Scientist: The surface to be covered is a mostly helical patch, with a short stretch of loop, on a DUF507 domain-containing protein from an Acidobacteriota bacterium. The binder is an antibody Fv, numbered sequentially along each chain.

Target: MRLTSDEIEFLSRKIVKTLVAEGKLEVDSQPRVMGDIMKVITDEMSVEDRLNEEVRAVLMQHAAEMERSNMSYTDMFKMLKKKMAKEKGIIL

Starting design: VH: EVQLVESGGGLVKPGGSLRLSCAASGYTFTYFYLHWVRQAPGKGLEWIGYIDPEDGTTHYNEKFKTRFTISVDKAKNSAYLQMNSLRAEDTAVYYCTRQSPTGWSFAYWGQGTLVTVSS VL: DIQMTQSPSSLSASVGDRVTITCRASEDIDDELAWYQQKPGKVPKLLIYDASKLQTGVPSRFSGTGSGTDYTLTISSLQPEDVATYFCQQGLRRPYTFGQGTKLEIK

This is the structural model for those sequences.
């Protein structure tokens, strides 16, 4: 499930405000910390997008070979993605 | 003792360009976002955009995004507003503001610099 | 974009009066609301942040209330130095937007 930029912003704001209100976080600039959290979330979601593009590229490179496997594109994609994620240490 | 000092305002013809400066002091420049806000004579306030002085990342009101560019020089503790393709409706006092430590409000304002766009 | 609508556009009141200015957002802004004072010929000054929290150095006669879409700035006992235009501003989402302003004068 992908988060929209508005959802990422909402979550980041609530995390910071809640932790500050509970006395668990003390910072110089709440907006800066919120921005840092938004960046981390955005970067983590971008990791999966980049992996998807790599998987797609590999399938395109080897289309004839993959067709011989008699598997659906969707099944091949899921299998290759899982394999490549494991090799790269990406948690899905 | 947070201080923000704008400069570079003046008279410019329609279609012209102007670069405004904002010199910041009294705080750690890279810890807080810096915004530009303008006010046309006798009118309300309009948010232009902000910059993260640490890495130069910018966010703009879409109204200005194609004509205005915000930048920083960390060595000088300064931010800039480059304004291109100026129009009569861009006539305003331009403020730099520092973001409040507690949220998306503007606790510190410079004195403003007047930009007049007229033939 | 989130629109901020202030009312009234202007008002006159006497010294000592209780003054109320309202601000309505076009959608729920979750208390991300600030109030500013701009005296004639001066720069804006932050009065209230997070809808109800008083900025350091602001007189206690100023207060903010409200939630959701409806917010109120109150001056409990108007003073001569409170002649100004007052603006609300939402800080929930870009572009950050201001109300049109409320001009306050002494009768």
């Amino acid at each position: 499930m992908r988060l929209t930029s508005d959802e990422i912003e909402f979550l980041s704001r609530k995390i910071v405000k809640t932790l500050v209100a509970e006395g668990k976080l003390e910072v110089d600039s709440q907006p800066r910390v919120m921005g840092d959290i938004m960046k981390v979330i955005t970067d983590e979601m971008s990791v999966e997008d980049r992996l998807n593009e790599e998987v797609r590229a590999v399938l395109m490179q080897h289309a004839a070979e993959m067709e011989r496997s008699n598997m659906s594109y969707t099944d091949m994609f899921k299998m290759l993605k899982k394999k490549m994620a494991k090799e790269k240490g990406i948690i899905l | 003792e947070v201080q923000l000092v704008e400069s570079g305002g003046g008279l410019v013809k329609p279609g012209g360009s102007l670069r405004l400066s904002c010199a910041a002091s009294g705080y750690t420049f890279t810890y807080f976002y810096l915004h530009w806000v303008r006010q046309a004579p006798g009118k309300g306030l309009e948010w232009i955009g902000y910059i993260d002085p640490e890495d130069g990342t910018t966010h703009y009101n879409e109204k200005f995004k194609t004509r205005f560019t915000i930048s920083v020089d960390k060595a000088k503790n300064s931010a800039y507003l480059q304004m291109n393709s100026l129009r009569a409706e861009d006539t305003a006092v331009y403020y730099c503001t520092r973001q409040s430590p507690t949220g998306w409000s503007f606790a510190y304002w410079g004195q403003g610099t007047l930009v007049t766009v007229s033939s | 974009d989130i629109q901020m609508t202030q009312s009234p556009s202007s008002l006159s009141a006497s010294v000592g009066d209780r003054v109320t200015i309202t601000c309505r957002a076009s959608e729920d802004i979750d208390d991300e609301l600030a109030w500013y004072q701009q005296k004639p010929g001066k720069v804006p000054k932050l009065l209230i942040y997070d809808a109800s929290k008083l900025q350091t150095g602001v007189p206690s006669r100023f207060s903010g209330t409200g939630s959701g879409t409806d917010y109120t700035l109150t001056i409990s006992s108007l003073q001569p130095e409170d002649v100004a235009t007052y603006f609300c501003q939402q800080g929930l989402r870009r572009p950050y937007t201001f109300g049109q302003g409320t001009k306050l004068e002494i009768k």

Colleague: All the structures and binding effects here come from computation rather than measurement.

Scientist: What does heavy-chain Q99S + light-chain E32D do to affinity?

Colleague: The starting design has no reliable placement on the target, so the old contacts, in CDR-H3 and CDR-L1, are unknown. The pair lowers predicted affinity. The placement stays too uncertain to explain why.

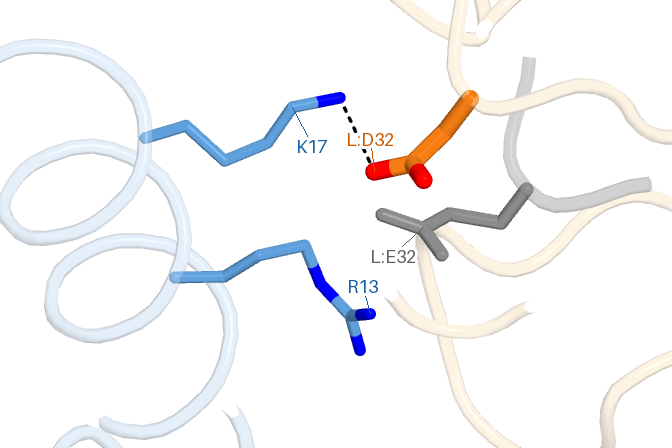
Light-chain E32D with target R13 and K17, showing the old side chain gray, the new one orange and target residues blue. Each close-up shows one of several predicted models, with close polar atoms joined by dashes; the description keeps to bonds found in a majority of the models.

Scientist: Would heavy-chain F32S+G103R, in CDR-H1 and CDR-H3, lose grip on the target?

Colleague: The old contacts are again unknown. Yes, its predicted grip loosens, with no trustworthy structure to suggest a reason.

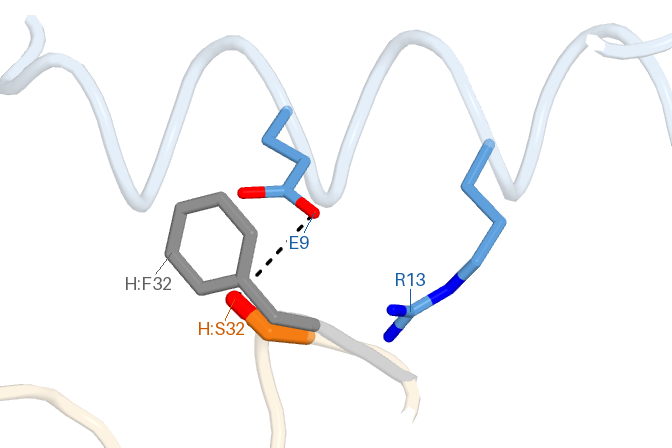
Heavy-chain F32S with target E9 and R13, the old binder laid onto the new pose.

Scientist: Is heavy-chain E54K + light-chain E32D a gain, a loss or neutral?

Colleague: Neither glutamate, in CDR-H2 or CDR-L1, has known partners. It is a predicted gain and becomes the baseline. The lysine forms a salt bridge with target D36 and rests against target R32 despite their like charges, while the aspartate pairs with target R13. Complementary charges probably help, though this step cannot separate the edits.

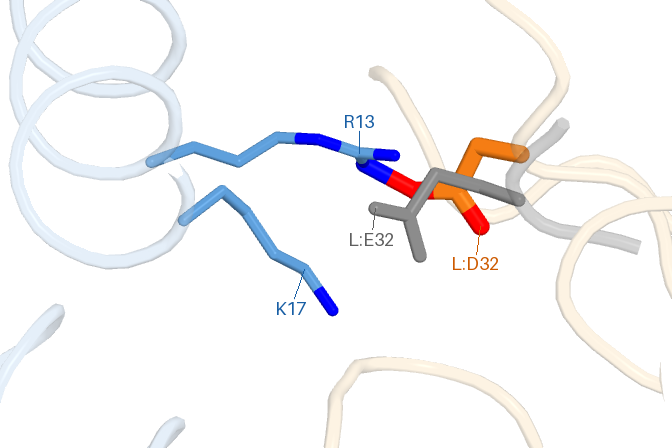
Light-chain E32D with target R13 and K17.

Scientist: Tell me what heavy-chain Y33F does to affinity.

Colleague: This CDR-H1 tyrosine only grazes target P31, R32, G35 and M38. The edit raises predicted affinity and is kept. Phenylalanine settles against target G35 and M38, suggesting that this nonpolar spot suits a side chain without the hydroxyl. Elsewhere, heavy-chain Y50 and W104 pick up target E9, while heavy-chain D52 and D55 lose salt bridges to target K39.

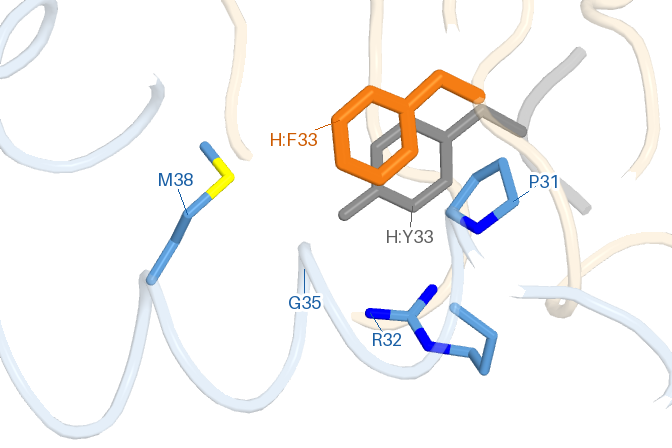
Heavy-chain Y33F with target P31, R32, G35 and M38.

Scientist: If heavy-chain K54Y were made, would it lose grip?

Colleague: The lysine pairs with target D36 and lies against R32. Yes, the modelled grip loosens greatly. Tyrosine merely brushes target R32 and K39. Losing both the salt bridge and the packing probably explains it, even though heavy-chain D52 and D55 regain their bridges to target K39.

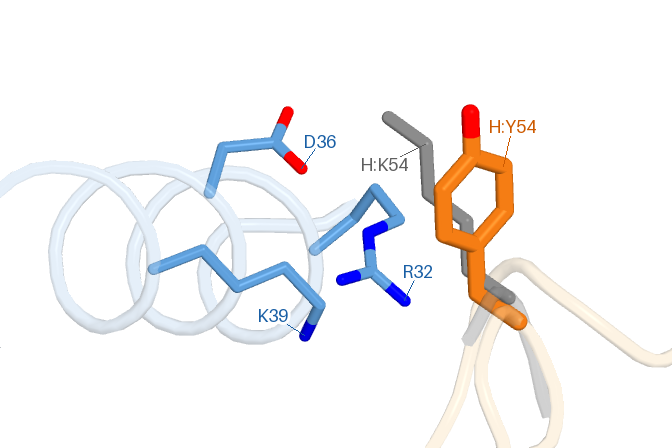
Heavy-chain K54Y with target R32, D36 and K39.

Scientist: How would you label heavy-chain K54L?

Colleague: It replaces the same lysine beside target D36 and R32. A predicted loss, though smaller than with tyrosine. Leucine preserves the packing against target R32 but cannot pair with D36, so the positive charge appears to matter.

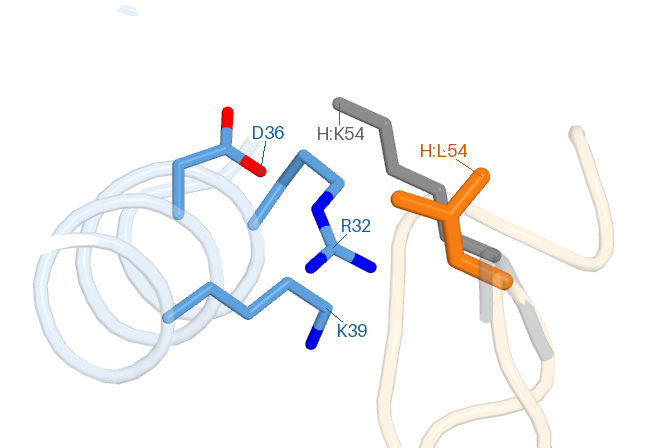
Heavy-chain K54L with target R32, D36 and K39.

Scientist: What does light-chain R93K do to affinity?

Colleague: This CDR-L3 arginine makes a salt bridge with target D6 and leans on F10. Predicted affinity is about unchanged, so the baseline stays. Lysine finds no lasting contact, which suggests the arginine's interactions add little overall.

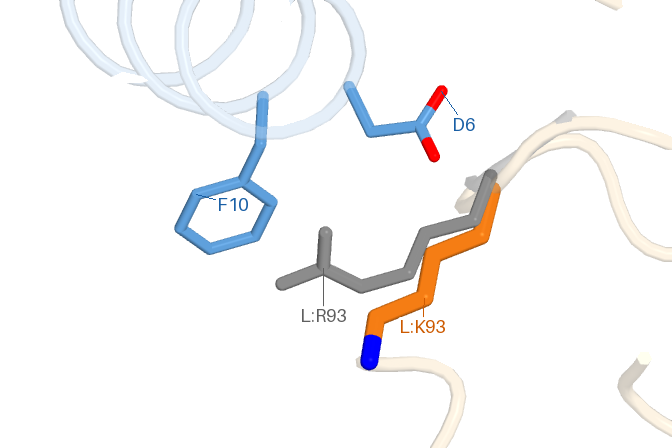
Light-chain R93K with target D6 and F10.

Scientist: Would heavy-chain T30S+G103D loosen the hold?

Colleague: The CDR-H1 threonine has a backbone hydrogen bond to target R32, and the CDR-H3 glycine skims target P31. No, the computed hold stays about the same. Both contacts persist, so neither seems to depend on the side chain. Nearby, packing gained by heavy-chain F32 and F33 may offset contacts lost by heavy-chain T102.

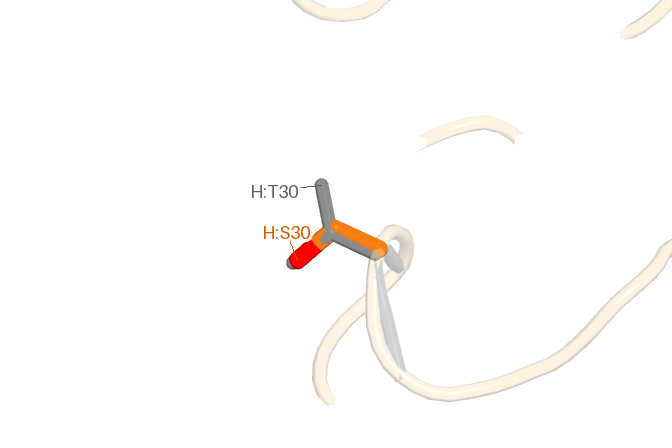
Heavy-chain T30S, with no target residue close enough to draw.

Scientist: Gain, loss or neutral for heavy-chain T30D+Q99S?

Colleague: The threonine has that backbone bond, and the glutamine sits against target P31. Neutral, by prediction. Aspartate keeps the bond to target R32, as expected for a backbone contact. The shorter serine hardly reaches target P31, but heavy-chain F32 now packs there and may compensate.

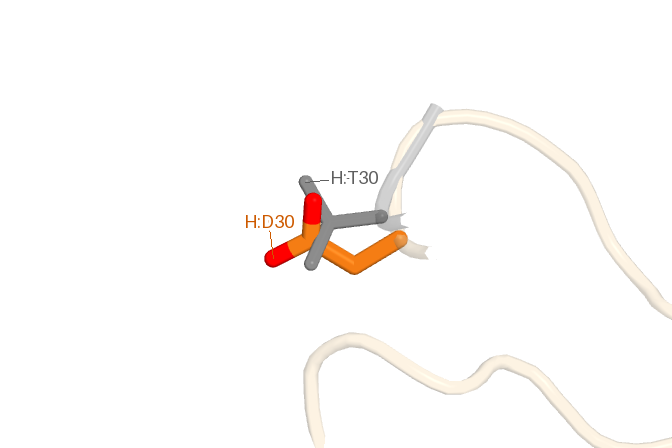
Heavy-chain T30D, with no target residue close enough to draw.

Scientist: How does heavy-chain D55Y + light-chain L92N affect affinity?

Colleague: The CDR-H2 aspartate scarcely meets target K39, and the CDR-L3 leucine rests on target F10. Predicted affinity rises, and both edits join the baseline. Tyrosine hydrogen-bonds to target D36 and lies against K39. Asparagine retains target F10 and adds a backbone hydrogen bond to R13, while light-chain D32 gains a salt bridge to target K17. Added polar bonds alongside packing probably help, but neither edit can take sole credit.

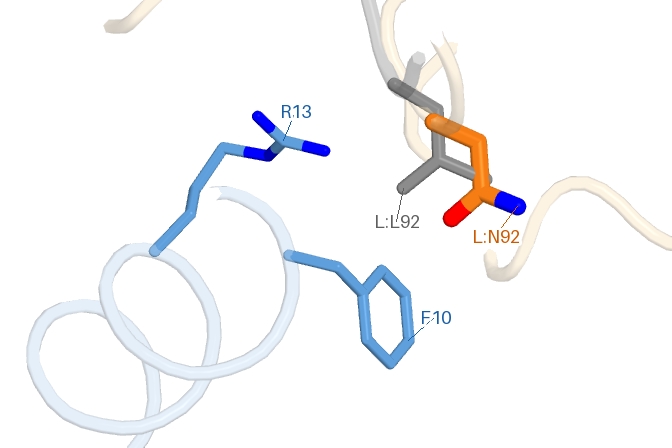
Light-chain L92N with target F10 and R13.

Scientist: Would light-chain D32E cost any grip?

Colleague: The aspartate bridges target R13 and K17. No, the expected grip is much the same, and aspartate stays. Glutamate makes both salt bridges, so charge seems more important than length here. That hints that heavy-chain E54K drove the earlier paired gain, although the surroundings have since changed.

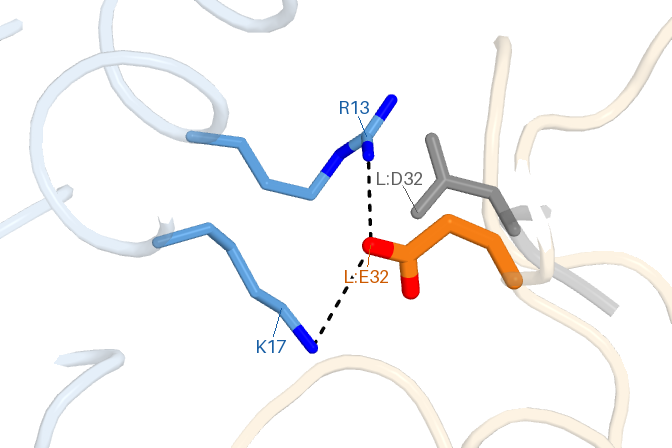
Light-chain D32E with target R13 and K17.

Scientist: Which label fits heavy-chain Y55H + light-chain R93Q?

Colleague: The tyrosine engages target D36 and K39, the arginine target D6 and F10. A predicted loss. Histidine keeps the tyrosine's contacts, while glutamine only brushes target R13. Light-chain N92 also slips off target F10, and light-chain R94 takes over the salt bridge to target D6. Reduced packing around that phenylalanine could be responsible, as could histidine's smaller ring.

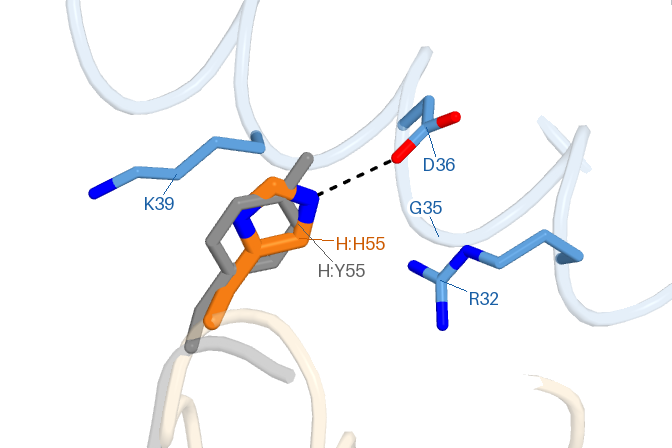
Heavy-chain Y55H with target R32, G35, D36 and K39.

Scientist: Tell me what heavy-chain F33M + light-chain R93M does to affinity.

Colleague: The phenylalanine now covers target M34, G35 and M38, and the arginine meets target D6 and F10. The pair leaves modelled affinity roughly unchanged. Heavy-chain M33 makes only glancing contacts, but heavy-chain H59 reaches target M38. Light-chain M93 lies against target D6 and F10, with light-chain R94 supplying the salt bridge. Neighbours may be making up for what is lost.

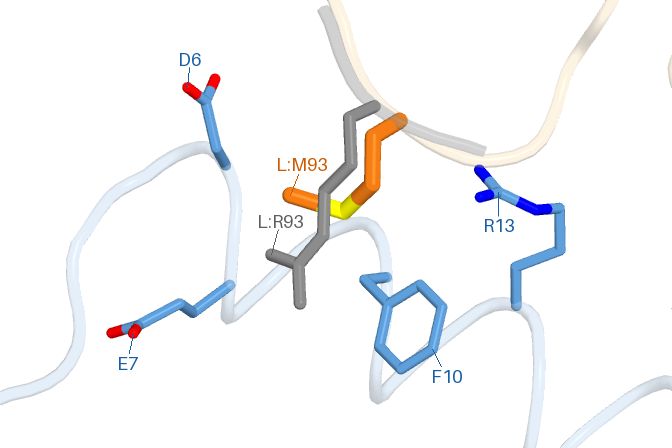
Light-chain R93M with target D6, E7, F10 and R13.

Scientist: Would light-chain G91N weaken the grip?

Colleague: This CDR-L3 glycine has a backbone hydrogen bond to target R13. No, the predicted grip stays about level. Asparagine keeps the bond, which presumably needs no particular side chain.

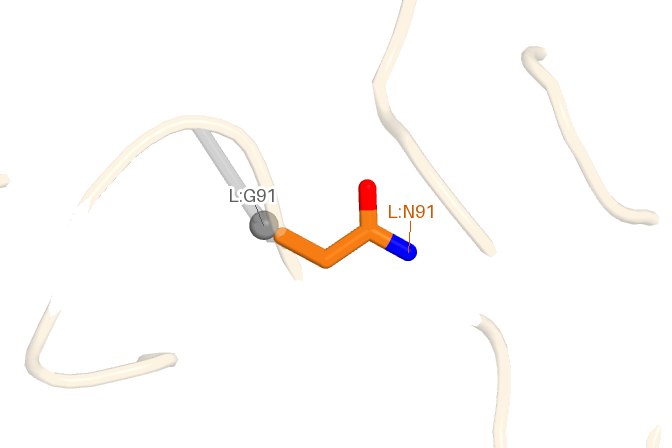
Light-chain G91N, with no target residue close enough to draw.

Scientist: Is heavy-chain S100Y a gain, a loss or neutral?

Colleague: The CDR-H3 serine just grazes target P31. It computes as neutral. Tyrosine touches that proline just as lightly, so its bulk apparently goes unused.

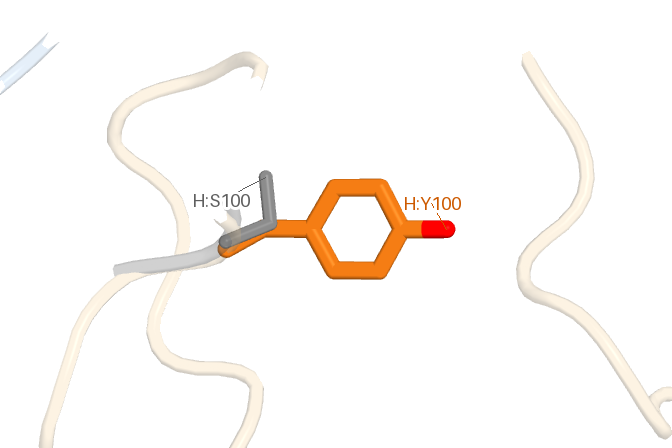
Heavy-chain S100Y, with no target residue close enough to draw.

Scientist: Which design is best overall?

Colleague: The one carrying heavy-chain Y33F+E54K+D55Y and light-chain E32D+L92N. It is predicted to bind far better than the start, with moderate confidence in the interface.

Final design: VH: EVQLVESGGGLVKPGGSLRLSCAASGYTFTYFFLHWVRQAPGKGLEWIGYIDPKYGTTHYNEKFKTRFTISVDKAKNSAYLQMNSLRAEDTAVYYCTRQSPTGWSFAYWGQGTLVTVSS VL: DIQMTQSPSSLSASVGDRVTITCRASEDIDDDLAWYQQKPGKVPKLLIYDASKLQTGVPSRFSGTGSGTDYTLTISSLQPEDVATYFCQQGNRRPYTFGQGTKLEIK

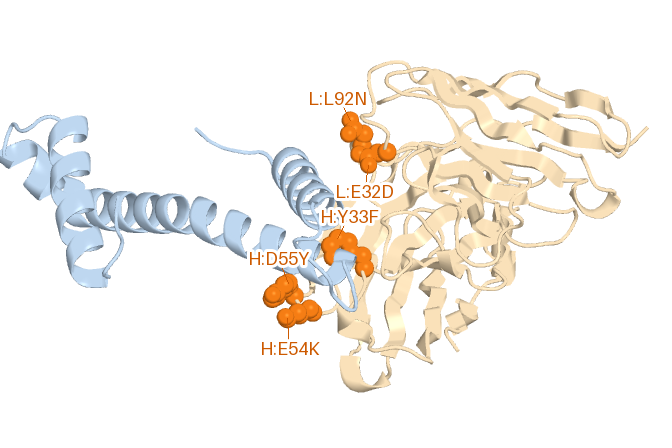
The whole final complex, target pale blue and binder pale orange, with side chains that differ from the start as orange spheres.

Scientist: What does this target want from a binder?

Colleague: The predictions favor a positive side chain at heavy-chain 54 to pair with target D36, and a nonpolar one such as phenylalanine at heavy-chain 33, over target M34, G35 and M38. They also favor heavy-chain Y55 together with light-chain N92, both combining packing with hydrogen bonds. Either acidic residue at light-chain 32 suits target R13 and K17.

In the model, heavy-chain W104 lies across target R13, V16, K17, P31 and M34, while light-chain D30 and R94 pair with target K14 and E9 respectively, though no step tests them. Heavy-chain 30 and 100 and light-chain 91 tolerate the edits tried. The predictions argue against combining heavy-chain Y55H with light-chain R93Q, and most clearly against trading heavy-chain K54 for an uncharged side chain, especially tyrosine.